Nanobody binder for carbohydrate sulfotransferase (Tigriopus californicus)

An aspartate on a target helix gives this site its character: it is an acidic anchor, and an arginine from the nanobody pairs with it in a salt bridge. The target is carbohydrate sulfotransferase from Tigriopus californicus, a member of an enzyme class that transfers sulfate groups onto sugars. The binder is a single-domain antibody (VHH).

Target sequence: MLDLSRRAEELPENAFKMIFVRHPLKRLVSAYVEKFVKTQEKNFIQPLKEFIRNQNAETLEINFPIFIKFVIHEMQRYRLSYGTHHWIPYTSLCQICQTRLDFIGHLETLNEDAELLIELFPKLKKFIPTKRNNISDQTLHNTALHNDPNQTQNYFSQLDNKTRQDLLLIYKLDCSIFGYDCNEFW
Starting nanobody sequence: QVQLVESGGGLVQTGGSLRLSCAASGRLTRSAIIGWFRQAPGKEREFVSSIIWGSGDTFYANSVKGRFTISRDNAKNTVYLQMNSLKAEDTAVYYCAASYTYGASLGNPEYYNYWGQGTQVTVSS

This is the structural model for those sequences.
């Protein structure tokens, strides 16, 4: 999330506000893989294991369906954990729905959206960095593997219909406002 | 920059139908909002309907729900407003508008950056 404002509550009413976002369901997969498969830091793992114990489960195994049920539980119960800001809907993370956003950009089309931003608001040109070499060939290759639509579909195909419906309801506003088709991975 | 061109207005009898088109030239982001507004003589411009470009989600003013349908064609960069069961009260100049912003009210014209020239719709008894 890019926010040029450091003190939003102190800014004039006409202060410029913008955000750059990515597909909510890809963001969920990315958070799961990075935090619960790769790094597995204790602060991320413990709340999920407590959730599993409270479900009277026969095993404490972490998998994608149980991670999604945990996310649903957090959002429906407002029981936030250390890592929740990595996957919480953007419209729940801040008061975006209660304030004006002057521009919404998308990481999937970052360069084109940055060009449009400068075209629409030329005074911002000096604040918008040139998007070059922020993604190396190795990083771009790794990003392409994580952004593989088949990989994302493989994760979401594991969910039963009720879990799918509960999840889509929680992310409905993000999907709508930020212009994503959140049914595309089934 | 986006340019918007409306078409499809005209004269129609009460109970009739019209389809308005709004052709956009230039890039629409996935979160861009395309809206229809209308203005009768001596009145303020009022919200009719809007669609979010990428998601296809739609919104309607209460006065047109069930009678008007907004839709989009991504390949033609065009938004349509199908107006059915037209009433005399629907007589107005209809404007297409585009916004790359988000605000508390999608019905507020101040949140729309770009406007078309308008097309006249006249519903006669």
């Amino acid at each position: 999330m890019l926010d040029l404002s450091r003190r939003a509550e102190e800014l004039p009413e006409n202060a410029f506000k913008m955000i750059f976002v990515r597909h909510p369901l890809k963001r969920l997969v990315s958070a799961y893989v990075e935090k619960f498969v790769k790094t597995q830091e204790k602060n991320f793992i413990q709340p999920l294991k407590e959730f599993i114990r409270n479900q009277n489960a026969e095993t404490l195994e972490i998998n994608f369906p149980i991670f999604i049920k945990f996310v649903i539980h957090e959002m429906q119960r407002y029981r936030l954990s250390y890592g929740t800001h990595h996957w919480i809907p953007y419209t729940s993370l801040c008061q975006i729905c209660q304030t004006r956003l002057d521009f919404i950009g998308h990481l999937e089309t970052l360069n084109e959206d940055a060009e449009l931003l400068i075209e629409l608001f030329p005074k911002l040109k000096k604040f918008i960095p040139t998007k070059r070499n922020n993604i190396s060939d190795q990083t771009l290759h790794n990003t392409a593997l994580h952004n593989d639509p088949n990989q994302t579909q493989n994760y979401f195909s594991q969910l039963d219909n009720k879990t799918r419906q509960d999840l889509l309801l929680i992310y409905k506003l993000d999907c709508s406002i930020f212009g994503y088709d959140c049914n595309e991975f089934w | 920059q986006v340019q918007l061109v409306e078409s499809g207005g005209g004269l129609v009898q009460t109970g009739g139908s019209l389809r308005l088109s709004c052709a956009a030239s230039g890039r629409l982001t996935r979160s861009a909002i395309i809206g229809w507004f209308r203005q009768a003589p001596g009145k303020e411009r009022e919200f009719v309907s809007s669609i979010i470009w990428g998601s296809g989600d739609t919104f309607y003013a209460n006065s047109v729900k069930g009678r008007f349908t907004i839709s989009r064609d991504n390949a033609k960069n065009t938004v349509y407003l199908q107006m059915n069961s037209l009433k005399a009260e629907d007589t107005a100049v209809y404007y297409c508008a585009a916004s790359y912003t988000y605000g508390a009210s999608l019905g507020n014209p101040e949140y729309y950056n770009y406007w078309g020239q308008g097309t006249q719709v006249t519903v006669s008894s």

Numbering runs sequentially along each chain, so it is not an antibody scheme. Everything below, structures and outcomes alike, comes from computation, and no experiment has yet checked any of it.

The acidic anchor is target Asp113, paired with binder Arg27 in CDR1; Arg27 also lies against target Glu112. Nearby, CDR1 residues Arg30 and Ser31 cover target His106, Gly179 and Tyr180, and Ile104 and Phe178, respectively. In CDR2, Ser55 and Asp57 hydrogen-bond at target Ser176, Ser55 to its backbone. In CDR3, Tyr100 and Tyr114 rest on the helix leucines Leu116 and Leu120, Tyr102 pairs backbone to backbone with target Leu101, and Tyr111 covers target Arg100. At the framework edge, the backbone of Gln1 hydrogen-bonds to target Glu119.

Each mutant below is built on the current lead, which at first is the starting nanobody.

Mutant 1. The swap is Tyr102→Gln, in CDR3. In this variant, the binder's predicted hold on the target is essentially unchanged, so the current lead stays as it is. Tyr102 packs against target Leu101 and Ile177 and shares a backbone pairing with Leu101. Gln102 gives up that pairing and the Ile177 contact, but its side chain hydrogen-bonds to the backbone of target Thr99 and still covers Leu101. A plausible reading is that the new polar contact offsets the lost aromatic surface.

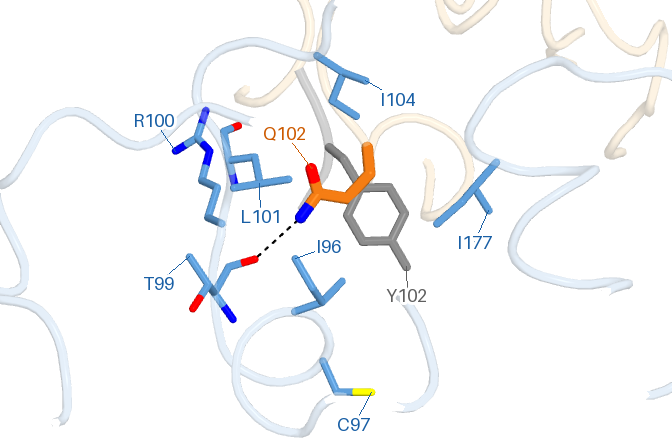
Tyr102→Gln beside target Thr99, Leu101 and Ile177, with the old side chain in gray, the new one in orange and the target's residues in blue. Each close-up shows one of several predicted models, with close polar atoms joined by dashes; the text counts only contacts that most of the models share.

Mutant 2. The swap is Ser55→Gly, in CDR2. If the binder takes it on, its engagement with the target is expected to be preserved at about the same level, and the current lead does not change. Ser55 hydrogen-bonds through its side chain to the backbone of target Ser176 and also touches Gly179. Gly55 has no side chain to do this, but its backbone pairs with that of Gly179. That exchange probably explains the even result.

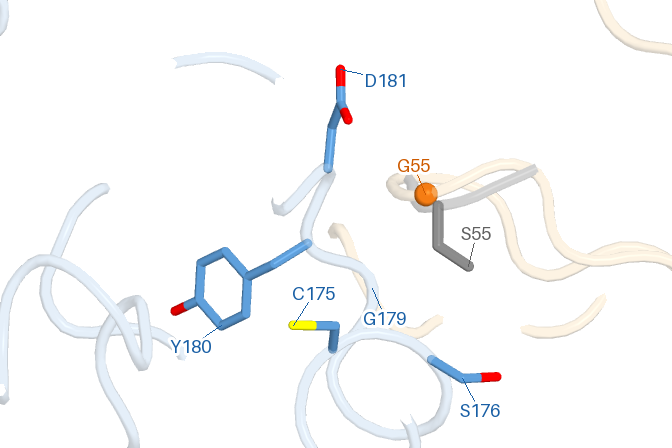
Ser55→Gly beside target Ser176, Gly179 and Tyr180.

Mutant 3. The swaps are Thr29→Trp/Tyr102→Gln/Tyr111→Ser, one in CDR1 and two in CDR3. Predicted affinity falls a long way below the current lead, which is kept. Before the change, Thr29 only grazes target His106, Asp113 and Leu116, while Tyr111 lies on target Arg100. The model does not settle on a reliable placement for the variant, so its new contacts cannot be read. Tyr102→Gln is neutral alone, which shifts suspicion to the other two swaps or to the combination; bulky Trp29 may simply be too large for its spot.

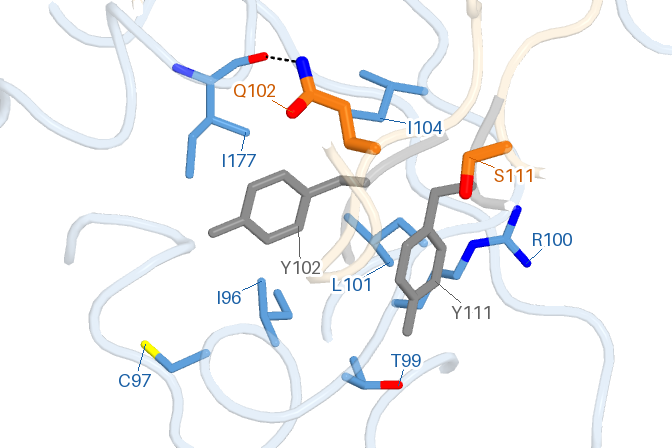
Tyr102→Gln and Tyr111→Ser near target Thr99, Arg100 and Leu101.

Mutant 4. The swaps are Asp57→Tyr/Tyr100→Asn/Tyr111→Phe, the first in CDR2 and the others in CDR3. Following them, the complex is predicted to be less stable, and the current lead stands. Tyr57 still rests on target Ser176 but no longer hydrogen-bonds to it. Asn100 merely grazes Leu116 and Leu120, where Tyr100 packs firmly, and Phe111 loses its place on Arg100. Ile52 gains contact with target Ile177, while Tyr102 slips off Leu101. Small, polar Asn100 is probably a poor match for the leucines, though the share of each swap is unknown.

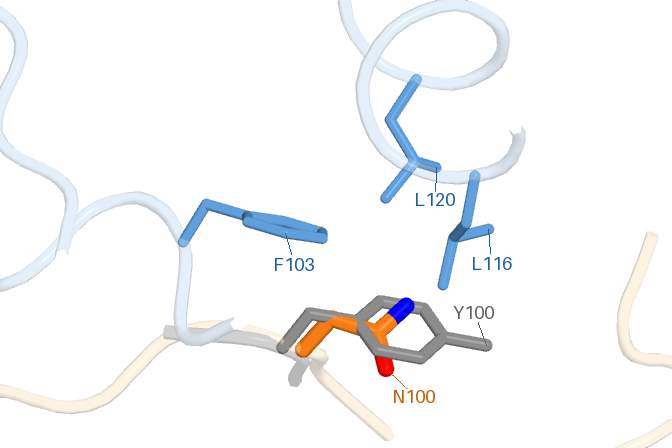
Tyr100→Asn facing target Phe103, Leu116 and Leu120.

Mutant 5. The swap is Gly103→Arg, in CDR3. When it is introduced into the current lead, predicted binding improves, so Arg103 is carried forward. Gly103 has no lasting contact with the target; Arg103 lies along target Arg100. That puts two positive charges close together, and Tyr102 and Tyr111 lose their packing on Leu101 and Arg100. The long side chain may help by adding contact surface, but the contacts only partly explain a gain made despite the like charges.

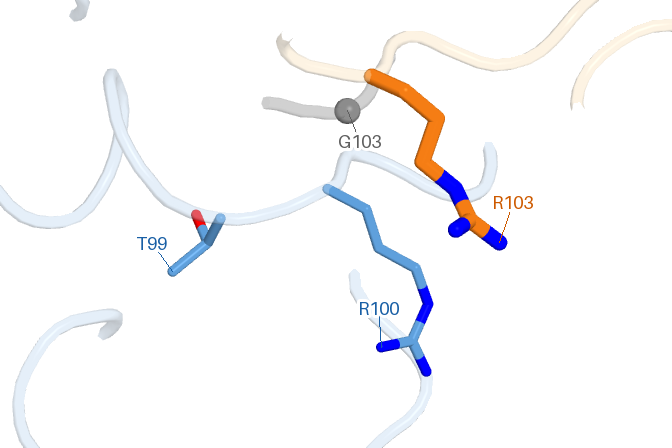
Gly103→Arg alongside target Thr99 and Arg100.

Mutant 6. The swaps are Arg30→Lys/Ile52→Gln/Gly54→Met, the first in CDR1 and the others in CDR2. In this variant, the binder's hold on the target is predicted to be much weaker, and the current lead remains. Arg30 covers His106, Gly179 and Tyr180; Ile52 and Gly54 make only light contact around Ser176 to Tyr180. The variant's pose is too uncertain to show what replaces these contacts. One possibility is that Met54 is too bulky where glycine sits close to the target, but the three swaps are not separated.

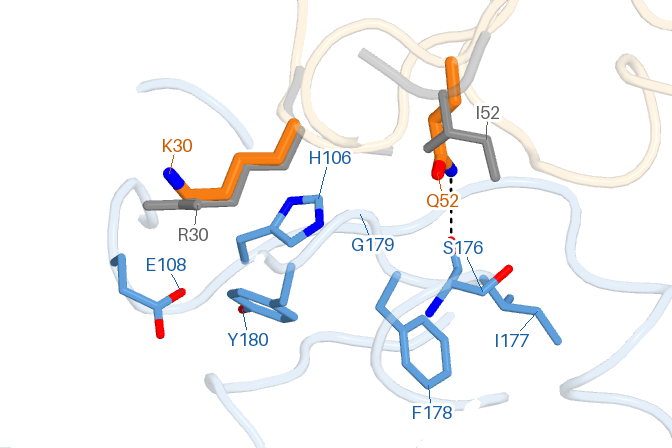
Arg30→Lys and Ile52→Gln near target His106, Ser176, Ile177, Gly179 and Tyr180.

Mutant 7. The swaps are Asp57→Ser/Tyr111→Asp/Asn113→His, the first in CDR2 and the others in CDR3. If the binder takes them on, its engagement with the target is expected to be enhanced, and all three join Arg103 in the current lead. Ser57 keeps the hydrogen bond to target Ser176 but not the packing. Neither the old nor the new residues at 111 and 113 make lasting contact. Elsewhere, the Arg30 side chain gains a hydrogen bond to the backbone of Gly179, and Thr101 loses its contact with Asp102. The Arg30 bond may contribute, but the contacts do not show which swap matters.

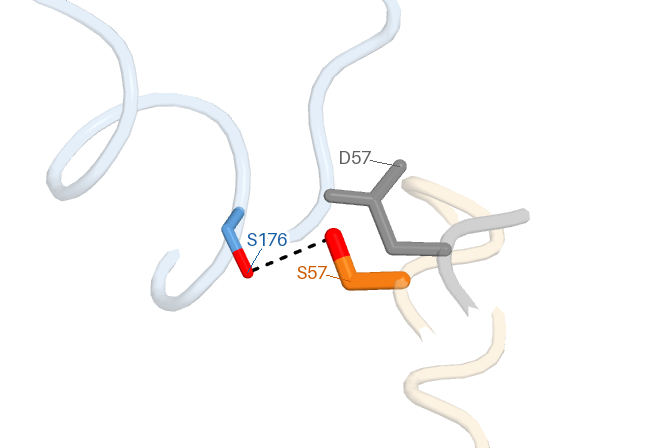
Asp57→Ser at target Ser176.

Mutant 8. The swaps are Arg27→Lys/Ser57→Gly/Tyr102→Thr, one in each CDR. Predicted affinity drops far below that of the current lead, which is retained. Lys27 loses the salt bridge with Asp113 and only brushes Glu112, and Gly57 loses the hydrogen bond to Ser176. Thr102 does comparatively well: it keeps the backbone pairing with Leu101, adds a side-chain hydrogen bond to the same backbone, and touches Leu101 and Ile104, though not Ile177. Arg30's bond to Gly179 and Ala104's backbone pairing with Thr99 also disappear. Loss of the charge pair at Asp113 is a likely contributor.

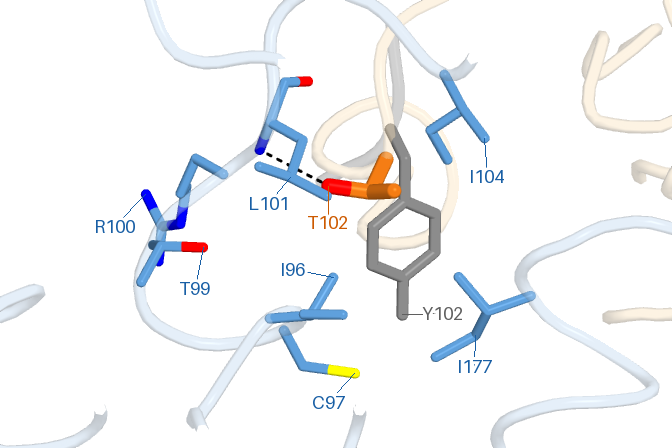
Tyr102→Thr among target Leu101, Ile104 and Ile177.

Mutant 9. The swaps are Arg30→Lys/Ser31→Ile/Gly54→Asn, two in CDR1 and one in CDR2. Following them, the complex is predicted to be far less stable, so the current lead holds. Arg30 starts with its packing on His106, Gly179 and Tyr180 plus the bond to the Gly179 backbone, and Ser31 sits against Ile104 and Phe178. No dependable pose emerges for the variant. Ile31 is greasy enough for those neighbors, so its larger size is a more likely problem than its polarity, if position 31 is at fault at all.

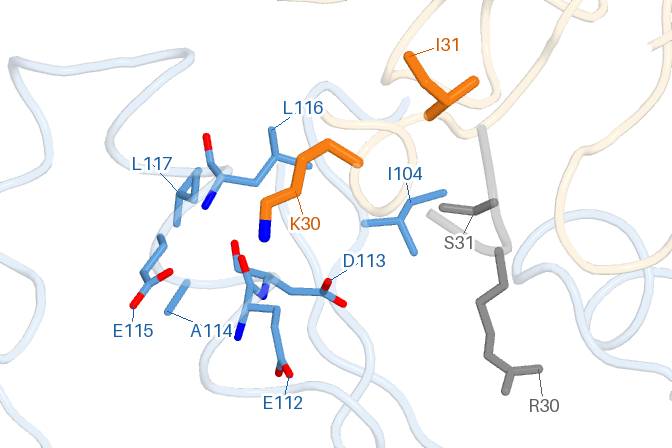
Arg30→Lys and Ser31→Ile laid onto the earlier design's pose, near target Ile104, Glu112, Asp113 and Leu116.

Mutant 10. The swaps are Arg27→Val/Ser55→Gly/Tyr100→Met, one in each CDR. When they are introduced into the current lead, predicted binding is greatly weakened, and the lead is unchanged. Val27 just grazes Leu116 and leaves Asp113 and Glu112 unanswered. Gly55 again trades its side-chain bond at Ser176 for a backbone pairing with Gly179. Met100 stays on Leu120 but leaves Leu116. An uncharged valine cannot pair with Asp113, which probably accounts for part of the loss.

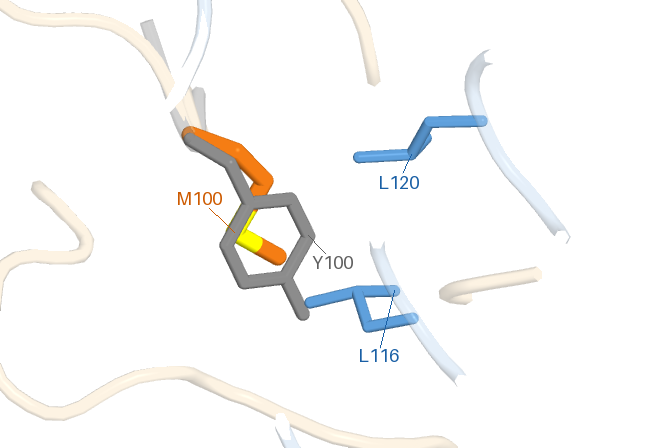
Tyr100→Met against target Leu116 and Leu120.

Mutant 11. The swap is Ala104→Glu, in CDR3. In this variant, the binder's hold on the target is predicted to be about the same, and the current lead keeps Ala104. Both residues pair backbone to backbone with target Thr99 and pack against it. Because the backbone does the bonding, the side chain probably has little say here.

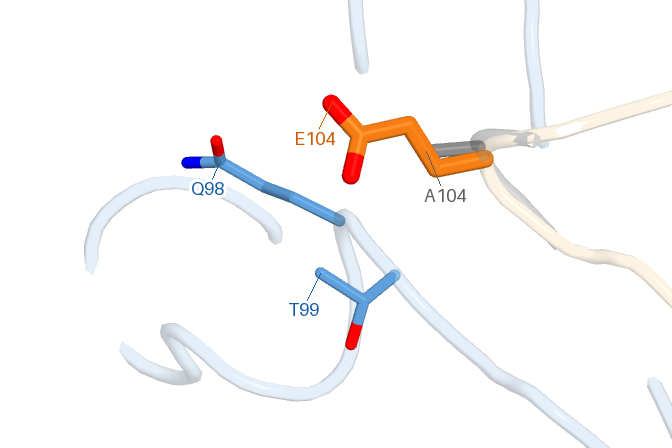
Ala104→Glu beside target Gln98 and Thr99.

Mutant 12. The swaps are Ser57→Asp/Arg103→Gly/His113→Asn, which return three positions to their starting residues. If the binder takes them on, its engagement with the target is likely to be badly impaired, so the current lead keeps Ser57, Arg103 and His113. Asp57 both bonds to and packs on Ser176, while Gly103 barely reaches Arg100 and Asn113 has no lasting contact. Arg27 now touches Leu116, Thr101 touches Asp102 and Tyr102 touches Ile96, but Arg30's bond to Gly179 and Ala104's pairing with Thr99 are gone. Losing the long Arg103 side chain is one plausible cause, given its benefit alone in mutant 5.

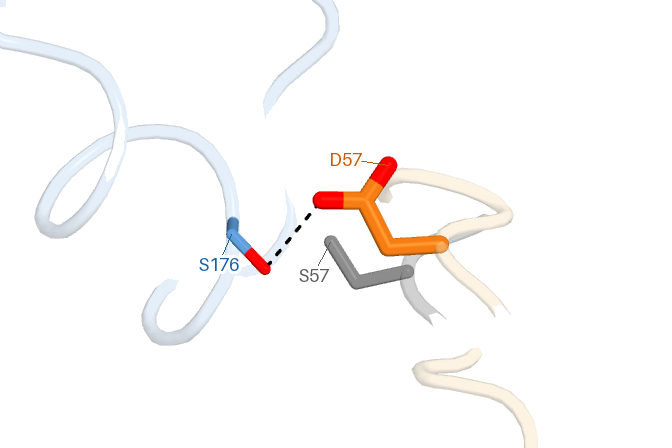
Ser57→Asp at target Ser176.

Mutant 13. The swaps are Thr29→Ile/Ser57→Arg/Arg103→Val, one in each CDR. Predicted affinity is far lower than for the current lead, which stays in place. The lead's Ser57 bonds to Ser176 and its Arg103 covers Arg100, while Thr29 has only light contact with Asp113 and Leu116. The model gives no trustworthy pose for the variant. Val103 is much shorter than arginine and may not cover Arg100 as well, but the swaps cannot be told apart.

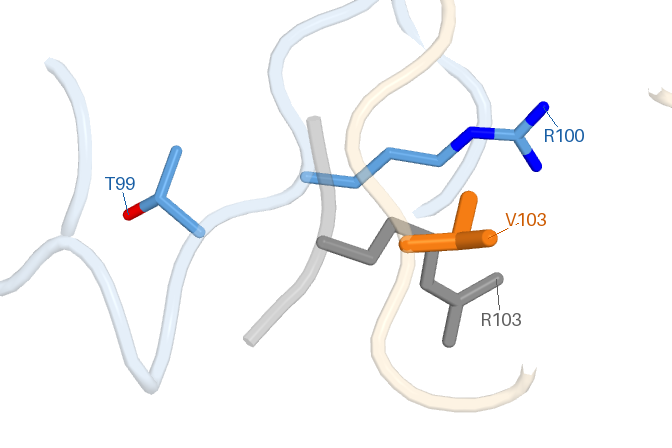
Arg103→Val near target Thr99 and Arg100.

Mutant 14. The swaps are Arg27→Thr/Gly54→Leu/Tyr102→Asn, one in each CDR. Following them, the complex is predicted to be much less stable, and the current lead survives. Arg27 holds Asp113 and Glu112, Gly54 skims Gly179 and Asp181, and Tyr102 packs on Ile177 while pairing with the Leu101 backbone. What the variant does instead is unclear, since its placement is unreliable. Neutral Thr27 cannot form the salt bridge, a likely part of the problem.

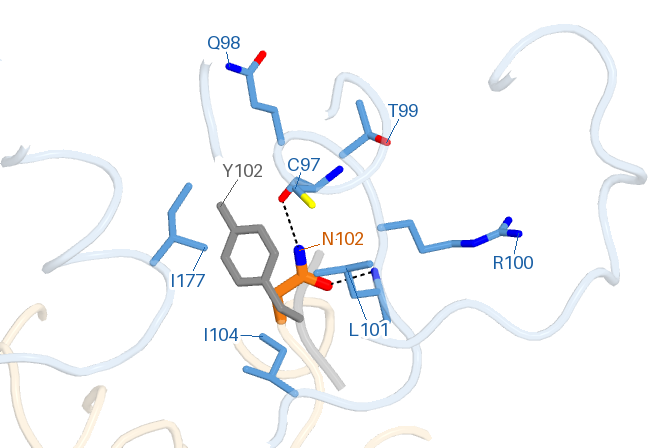
Tyr102→Asn near target Thr99, Leu101, Ile104 and Ile177.

Mutant 15. The swaps are Ala104→Glu/Ser105→Gly/Leu106→Gly, consecutive positions in CDR3. When they are introduced into the current lead, predicted binding improves, and all three are carried forward. Glu104 keeps the backbone pairing and packing at Thr99, as it does alone in mutant 11. Positions 105 and 106 have no lasting target contact before or after, while Thr101 regains its contact with Asp102. Since Ala104→Glu alone is neutral, the gain seems to need one or both glycines, but the contacts do not explain how they help.

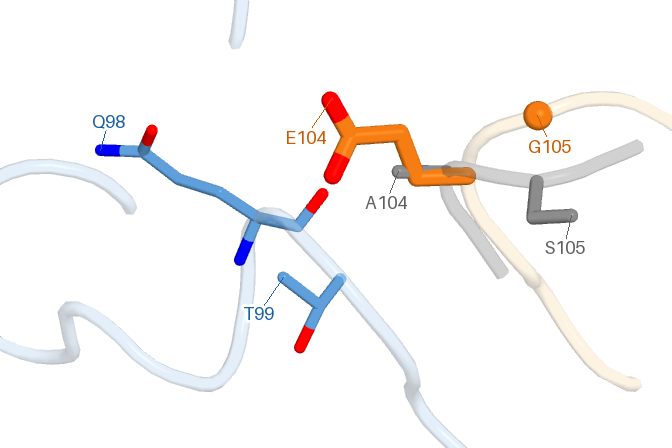
Ala104→Glu and Ser105→Gly near target Gln98 and Thr99.

Mutant 16. The swaps are Ser31→Arg/Gly54→Ala/Tyr100→Asp, one in each CDR. In this variant, the binder's hold on the target is predicted to be far weaker, and the current lead is kept. Ser31 fits against Ile104 and Phe178, Gly54 brushes Gly179 to Asp181, and Tyr100 covers Leu116 and Leu120. The variant has no pose firm enough to interpret. A charged Asp100 is ill suited to two leucines, which may explain part of the drop.

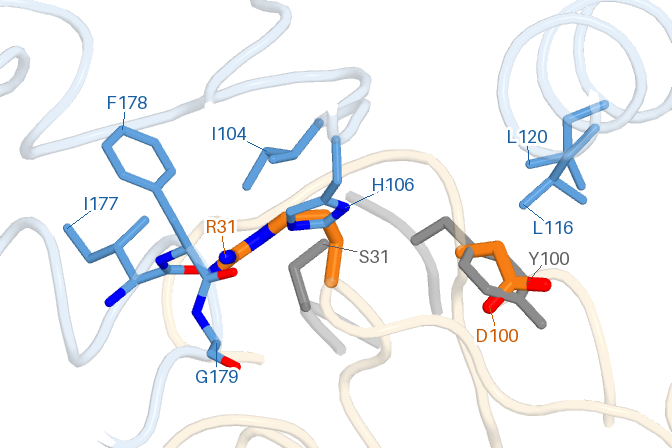
Ser31→Arg and Tyr100→Asp laid onto the earlier design's pose, near target Ile104, Leu116, Leu120 and Phe178.

Mutant 17. The swaps are Ser31→Asn/Ile52→Leu/Ser55→Thr, one in CDR1 and two in CDR2. If the binder takes them on, its engagement with the target is expected to be severely impaired, so the current lead is unchanged. Asn31 hydrogen-bonds to the Ile104 backbone and packs on His106, but leaves Phe178. Leu52 keeps the same light contacts as Ile52. Thr55 loses the bond to the Ser176 backbone and shifts onto Gly179 and Tyr180, and Ser57 loses its own bond to Ser176. The added bulk at 31 and 55 may disturb a close fit, with the new Asn31 bond not enough to compensate.

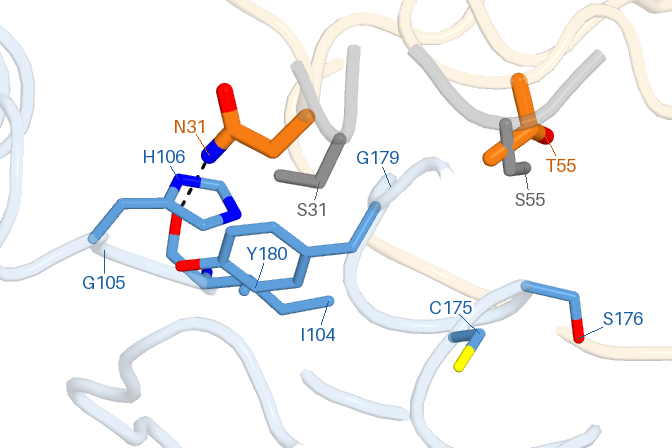
Ser31→Asn and Ser55→Thr near target Ile104, His106, Ser176, Gly179 and Tyr180.

The overall best is the lead from mutant 15. It differs from the starting nanobody by Asp57→Ser, Gly103→Arg, Ala104→Glu, Ser105→Gly, Leu106→Gly, Tyr111→Asp and Asn113→His, and is predicted to bind far better. In its modelled complex, Arg27 keeps the salt bridge with Asp113 and also hydrogen-bonds to target Thr109, His113 packs on Leu120, and Tyr114 hydrogen-bonds to Glu119.

Final nanobody sequence: QVQLVESGGGLVQTGGSLRLSCAASGRLTRSAIIGWFRQAPGKEREFVSSIIWGSGSTFYANSVKGRFTISRDNAKNTVYLQMNSLKAEDTAVYYCAASYTYREGGGNPEDYHYWGQGTQVTVSS

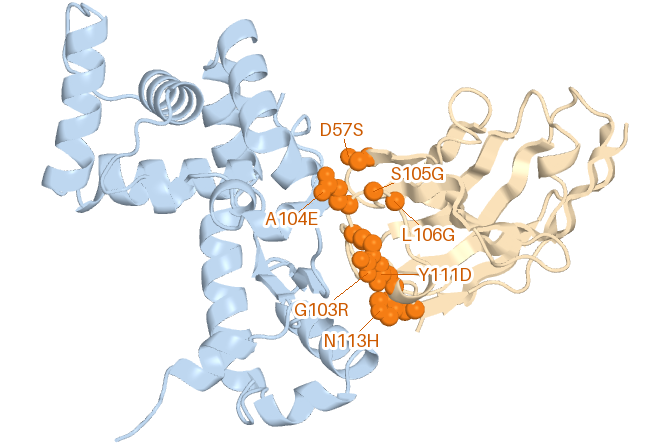
The whole final complex, with the target in pale blue, the binder in pale orange and the side chains that differ from the start as orange spheres.

What this target wants from a binder, as far as the predictions go, begins with a positive charge for Asp113. They favor arginine at 27: lysine, valine and threonine all appear in much weaker variants, though always alongside other swaps. Arginine is also the safer choice at 30, where lysine appears only in losing combinations. At 31, small serine suits the space by Ile104 and Phe178; isoleucine, arginine and asparagine all come with large predicted losses, again in company.

Around Ser176 and Gly179, the predictions favor small residues. Serine at 55 works, and glycine there is tolerated alone in the starting design. Serine at 57 belongs to the best design and keeps a hydrogen bond, but its own effect is never isolated. Glycine at 54 is best left alone, since every larger replacement tried sits in a much weaker variant.

The leucines Leu116 and Leu120 call for a broad aromatic surface, and tyrosine at 100 supplies it; asparagine, methionine and aspartate all accompany losses. Position 102 is more forgiving, as glutamine alone is neutral. Arginine at 103 has the clearest support, improving the prediction alone even beside target Arg100, so nearby like charge is not an automatic veto. At 104, alanine and glutamate are about equal because the backbone makes the key bond. Glycines at 105 and 106 are favored together with Glu104, for reasons the contacts leave open.

The main things to avoid are losing the charge at 27, adding bulk at 31 or 54, and putting small polar or charged side chains against the leucines. Because most of these warnings come from combined swaps, single swaps at 27, 30, 31, 54 and 100 would be the most informative next tests.